The target is a hemerythrin-like domain-containing protein from Ignavibacteriota.

Target sequence: MQFLEWNDTYNIGVKEIDNQHRGLFDIISKLFTSRMVEPDGKYFFLTLNKFAEYAQVHFSTEERYMQEAQYPKFEEHQREHNLFIAQVLQYVREVQNKKPDIENKTLVFLKEWYLAHILGTDRDLEIFFKTKGFK

Starting nanobody, numbered sequentially rather than by an antibody scheme: EVQLVESGGGTVQPGGSLRLSCEVSGTSVSNAFLGWDRQAPGKQRELVATIYPSGVELYADSVKGRFAISRDKDKNTVYLEMNNLKPEDTAVYYCDVMVINPRRRRARRSWGQGTQVTVSS

Here is the predicted structure of the unmutated complex.
Amino acid sequence: MQFLEWNDTYNIGVKEIDNQHRGLFDIISKLFTSRMVEPDGKYFFLTLNKFAEYAQVHFSTEERYMQEAQYPKFEEHQREHNLFIAQVLQYVREVQNKKPDIENKTLVFLKEWYLAHILGTDRDLEIFFKTKGFK
Amino acid sequence: EVQLVESGGGTVQPGGSLRLSCEVSGTSVSNAFLGWDRQAPGKQRELVATIYPSGVELYADSVKGRFAISRDKDKNTVYLEMNNLKPEDTAVYYCDVMVINPRRRRARRSWGQGTQVTVSS
Repeated sequence: MQFLEWNDTYNIGVKEIDNQHRGLFDIISKLFTSRMVEPDGKYFFLTLNKFAEYAQVHFSTEERYMQEAQYPKFEEHQREHNLFIAQVLQYVREVQNKKPDIENKTLVFLKEWYLAHILGTDRDLEIFFKTKGFK
Repeated sequence: EVQLVESGGGTVQPGGSLRLSCEVSGTSVSNAFLGWDRQAPGKQRELVATIYPSGVELYADSVKGRFAISRDKDKNTVYLEMNNLKPEDTAVYYCDVMVINPRRRRARRSWGQGTQVTVSS
């Protein structure tokens, strides 16, 4: 299973958010390769925890920008963030408990979520920020 | 063109059950993000449940344990089973589908026209 190739069209035009989207991309890419390098799962677990922490920082950043701009869909967007974080934290627990096949399930979920977030939900945000002149 | 046809709404007493259906055409439910959202009067639309292409299911906290999303690949239909309904579940429920094209770096989301669910004694 392969993650994605980075493309600059994933950027939404707000530097801090774009840097963090690249950061999330890089951590997920490490997750996809880490289980081939260290099959006992310890490195995967630590990297997934780092991902969860970084994602929470990133969502706080996006939410701050949305609040400053008075984004009309703020609450809907925030609920998507909250649902995602809850699911990632559940996967962290399941990885820690060594549930069967959990690493593969986690990777599939993260890939699908990243696509939905970057190409779906954040495209609405990109359009809105362009009308407000955010950089 | 993706089209969504919802059915199964209605009026039910508290504690009752309903099943919503959404027939999808123009894309396969196997490869799409499928969801149900709802909007109560005077409130913003909120996500109720979603099922990912892989089969992962996510639920809003307010419905977790009471609602179940599912899909039928043969009928190209997505469902929402709603159990132990409460007055606060009263809303228009919308089916949605999102298809991602990674090559074009685009997602396309389509919505149904909604079906009313009313929970009242």

Every structure and effect on binding here is a computed prediction, presumably reasonable but never measured.

## Round 1: positions 33 and 54

Were the binder to take on F to Y at position 33 and S to N at position 54, the predicted result would be a large loss of binding. In the starting design, our first baseline, F33 rests against target E112 and A116, while S54 hydrogen-bonds to E112 through both backbone and side chain. The longer asparagine may spoil that geometry, but the variant cannot be placed reliably, and the two effects cannot be separated.

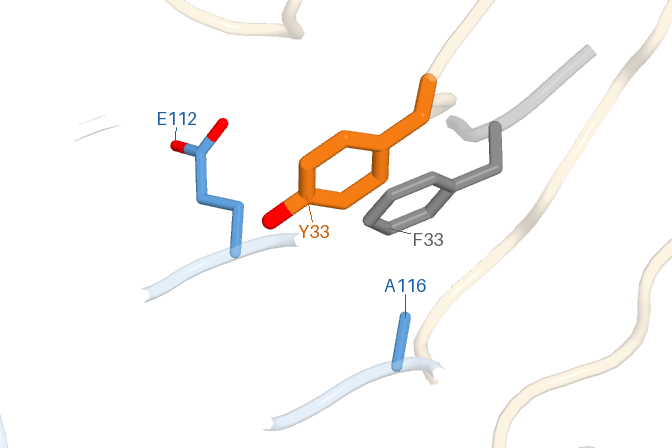
F to Y at position 33, with the old side chain gray, the new one orange, and target E112 and A116 blue. Only one of the repeated predictions is pictured each time, with dashes for its possible hydrogen bonds; the discussion ignores those that don't recur across predictions.

## Round 2: position 53

The computed effect of P to R at position 53 is detrimental. P53, in CDR2, sits against target E112. Arginine might seem a natural partner for that glutamate, yet no dependable pose emerges. Proline's rigidity may help shape the loop.

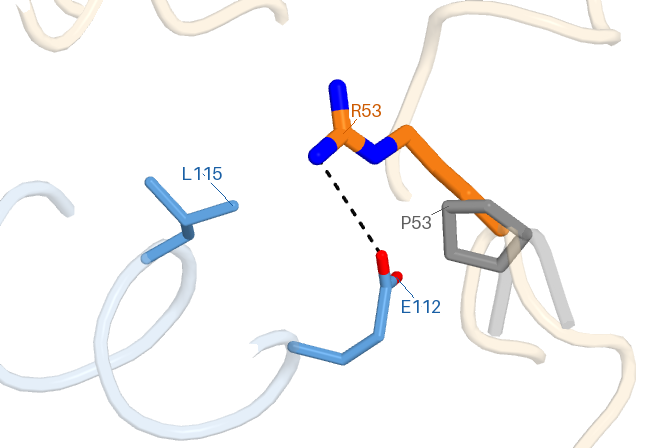
P to R at position 53, beside target E112 and L115.

## Round 3: position 107

Under A to G at position 107, predicted affinity goes up, and this variant becomes the baseline. The CDR3 residue stops packing against target L119 but keeps their backbone-to-backbone hydrogen bond, and binder I100 loses touch with target A116. Lost contacts do not explain a gain; perhaps glycine lets the backbone settle more comfortably.

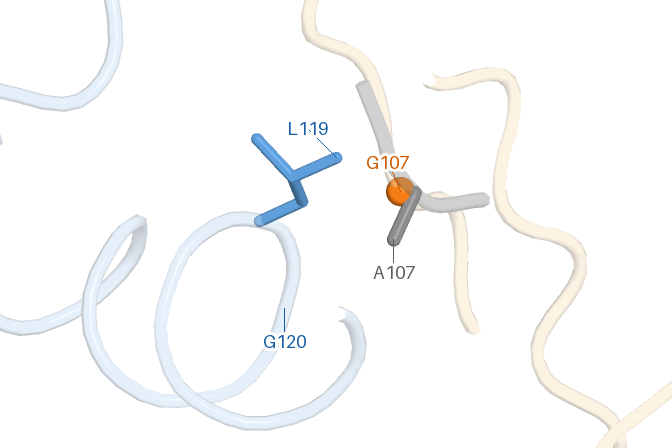
A to G at position 107, beside target L119 and G120.

## Round 4: position 52

The variant with Y to R at position 52, set against the baseline, is predicted to be a weaker binder. Y52, in CDR2, lies against target F109, E112 and W113, whereas arginine keeps only E112. Binder R106 gains contact with target R123 and a salt bridge to target E126, apparently too little to replace two aromatic partners.

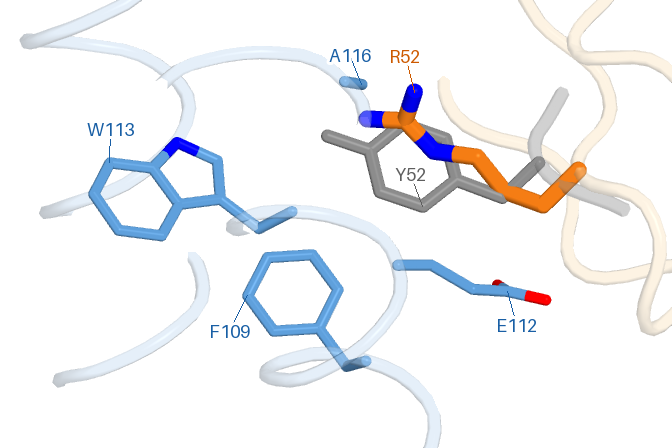
Y to R at position 52, near target F109, E112 and W113.

## Round 5: positions 52 and 58

With Y to L at position 52 and L to A at position 58, the expected result would be a loss of binding. L52 keeps target F109 and E112 but misses W113, and A58 trades target Q87 and F109 for L83. A salt bridge appears between binder R109 and target E80, but the smaller side chains probably cover the aromatic patch less well.

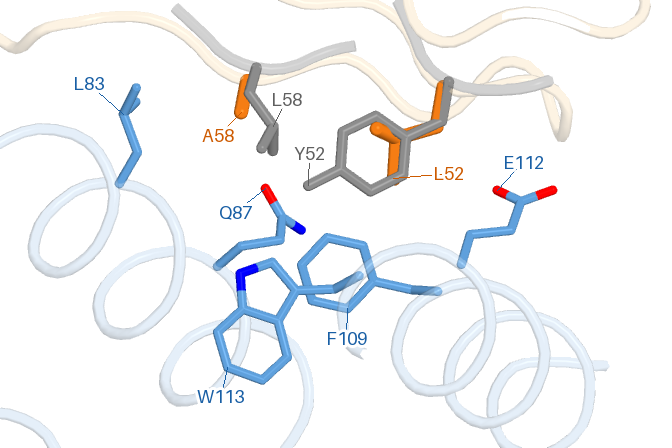
Y to L at position 52 and L to A at position 58, near target L83, Q87, F109 and W113.

## Round 6: positions 107 and 109

The modelled effect of G to F at position 107 and R to Q at position 109 is severely detrimental. Binder R109 only grazes target E80 and T121, while G107 bonds to the backbone of target L119. A phenyl ring may not fit so close an approach, though there is no trustworthy pose to confirm it.

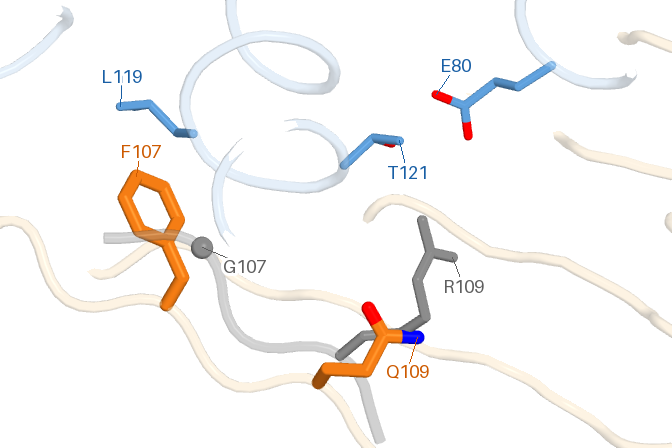
G to F at position 107 and R to Q at position 109, overlaid on the earlier pose near target E80, L119 and T121.

## Round 7: positions 33 and 105

Under F to Y at position 33 and R to G at position 105, computed affinity rises, and both substitutions join the baseline. Y33, in CDR1, preserves the packing against target E112 and A116, and its hydroxyl allows a hydrogen bond to the E112 backbone. Position 105 exchanges contact with target T9 for a backbone hydrogen bond to target R123.

Nearby, the backbones of binder P102 and R103 bond to target N7, and I100 regains target A116, suggesting that CDR3 has resettled. Either substitution could be responsible, but tyrosine's acceptance here casts suspicion on N54 in round 1.

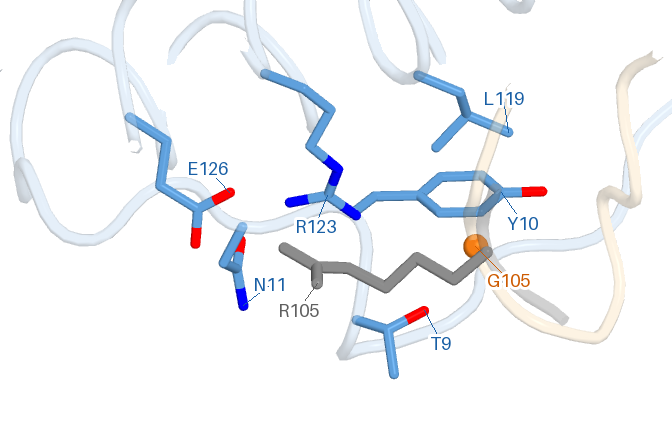
R to G at position 105, near target T9, Y10, L119 and R123.

## Round 8: positions 105 and 107

The variant with G to W at position 105 and G to L at position 107 is predicted to bind far more weakly than the baseline. The glycines make backbone hydrogen bonds to target R123 and L119, respectively. Their replacements leave no convincing pose, plausibly because bulk keeps the loop from lying close.

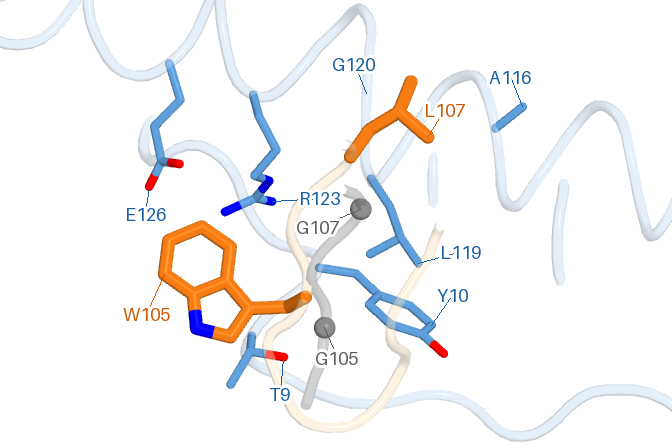
G to W at position 105 and G to L at position 107, near target Y10, L119 and R123.

## Round 9: positions 33, 53, 100 and 104

Were the binder to adopt Y to F at position 33, P to V at position 53, I to Y at position 100 and R to Q at position 104, predicted binding would fall sharply. Y33 and P53 both engage target E112, I100 nestles against target L115, A116 and L119, and R104 merely brushes target T9. A missing hydroxyl, a looser loop or crowding could each contribute; the pose is too uncertain to tell.

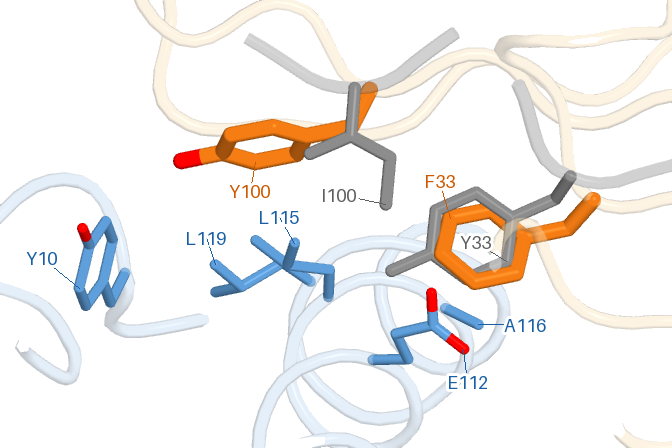
Y to F at position 33 and I to Y at position 100, near target E112, L115, A116 and L119.

## Round 10: positions 52 and 105

The predicted effect of Y to M at position 52 and G to N at position 105 is unfavorable. Methionine keeps tyrosine's partners, and N105 retains the bond to target R123 while adding a hydrogen bond to target T9 and packing against Y10 and L119. However, binder I100 loses target A116, and binder P102 loses target N7 and L115. Local gains may cost the rest of the loop, or methionine may replace a ring poorly.

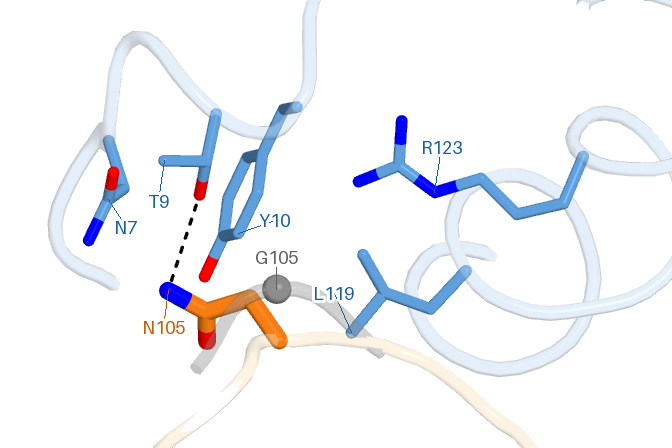
G to N at position 105, near target T9, Y10, L119 and R123.

## Round 11: positions 52 and 54

Under Y to F at position 52 and S to D at position 54, modelled affinity drops steeply. Phenylalanine keeps the ring that meets target F109 and W113, but aspartate puts a negative charge where serine bonds to target E112. Repulsion is a reasonable inference, although no reliable pose results and the lost tyrosine hydroxyl may also matter.

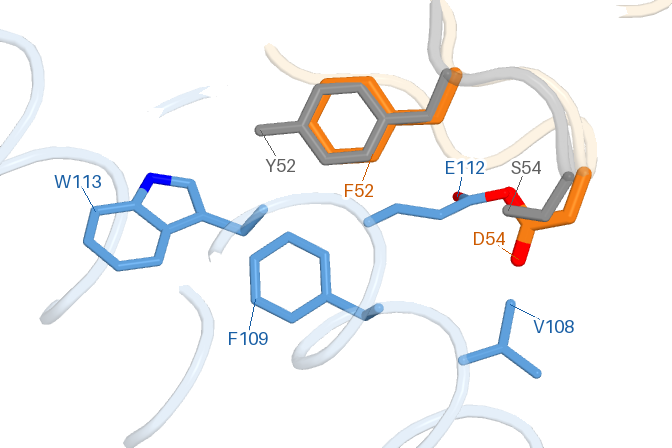
Y to F at position 52 and S to D at position 54, overlaid on the earlier pose near target F109, E112 and W113.

## Round 12: position 103

The variant with R to A at position 103 is predicted to bind about as well as the baseline, which stays unchanged. Both residues hydrogen-bond to target N7 through the backbone, so the side chain seems dispensable.

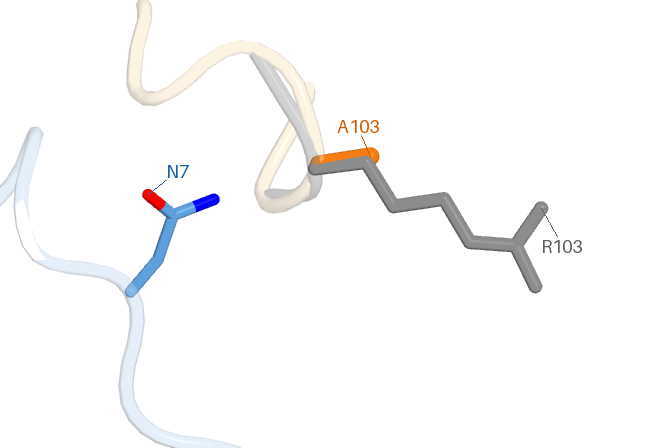
R to A at position 103, beside target N7.

## Round 13: position 58

Were the binder to take on L to I at position 58, essentially no change in binding would be expected. These similarly sized hydrophobic residues both lean on target Q87 and F109. The baseline keeps leucine.

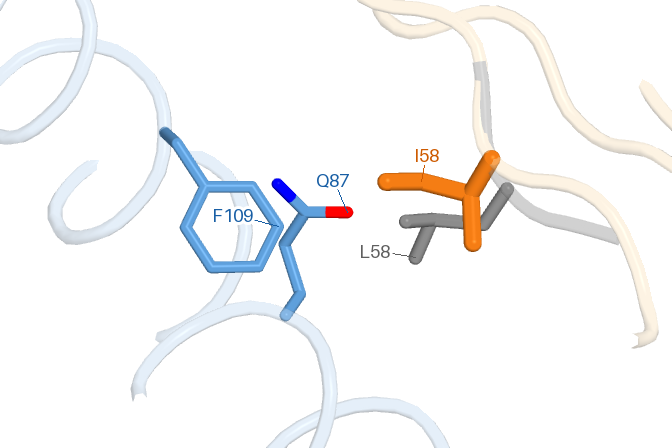
L to I at position 58, beside target Q87 and F109.

## Round 14: positions 57, 58, 104 and 107

The computed effect of E to L at position 57, L to I at position 58, R to E at position 104 and G to A at position 107 is favorable, and all four are carried forward. Position 57 makes no lasting contact either way, I58 keeps target F109 but not Q87, and position 104 still only skims the target. A107 packs against target L119 in place of the backbone bond, while binder I100 loses target A116 and P102 loses its bond to target N7. These contacts leave the gain unexplained, and no single substitution can claim it.

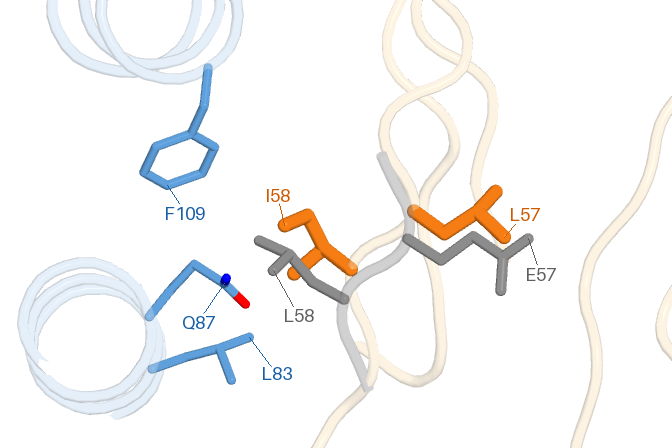
L to I at position 58 and E to L at position 57, with target L83, Q87 and F109.

## Round 15: positions 53, 56, 100 and 107

Under P to T at position 53, V to A at position 56, I to S at position 100 and A to D at position 107, predicted affinity plunges. In the baseline, P53 meets target E112, V56 makes only glancing contact, and I100 and A107 together cover target L115 and L119. Serine and aspartate probably suit those leucines poorly, but without a credible pose the cause remains open.

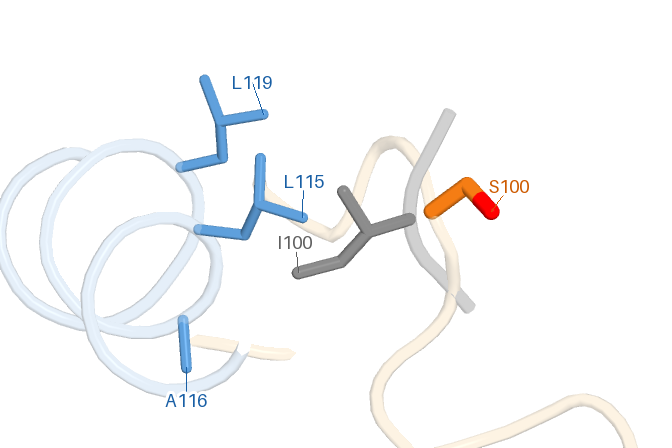
I to S at position 100, overlaid on the earlier pose near target L115, A116 and L119.

## What the predictions favor

The best design comes from round 14, with a confidently modelled interface and far better predicted binding than the start. It carries Y33, L57, I58, E104 and G105, with position 107 back at alanine.

Final sequence: EVQLVESGGGTVQPGGSLRLSCEVSGTSVSNAYLGWDRQAPGKQRELVATIYPSGVLIYADSVKGRFAISRDKDKNTVYLEMNNLKPEDTAVYYCDVMVINPREGRARRSWGQGTQVTVSS

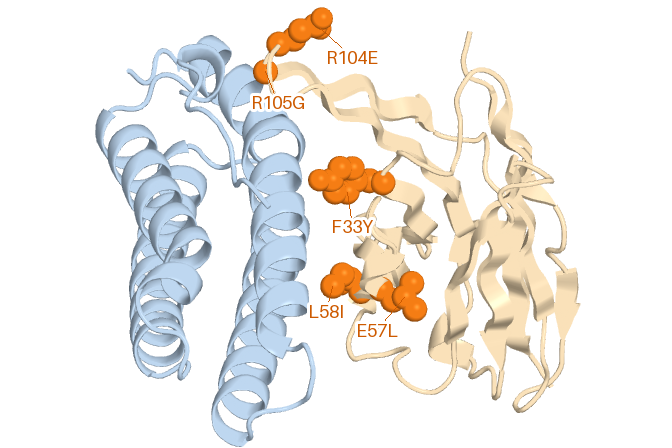
The final complex, with the target pale blue, the binder pale orange, and side chains that differ from the start as orange spheres.

The predictions favor a binder that surrounds target E112 with tyrosine at 33, proline at 53 and a small hydrogen-bonding serine at 54. Tyrosine at 52 suits target F109 and W113, supported by leucine or isoleucine at 58.

In CDR3, they favor hydrophobic isoleucine at 100 against target L115 and L119, glycine at 105, and glycine or alanine at 107. This loop bonds to target N7, Y10 and R123 through its backbone, and the side chain at 103 appears to matter little.

They disfavor replacing binder Y52 or P53, adding bulk at 105 or 107, and placing acidic residues at 54 or 107, although most of these warnings rest on substitutions made in combination.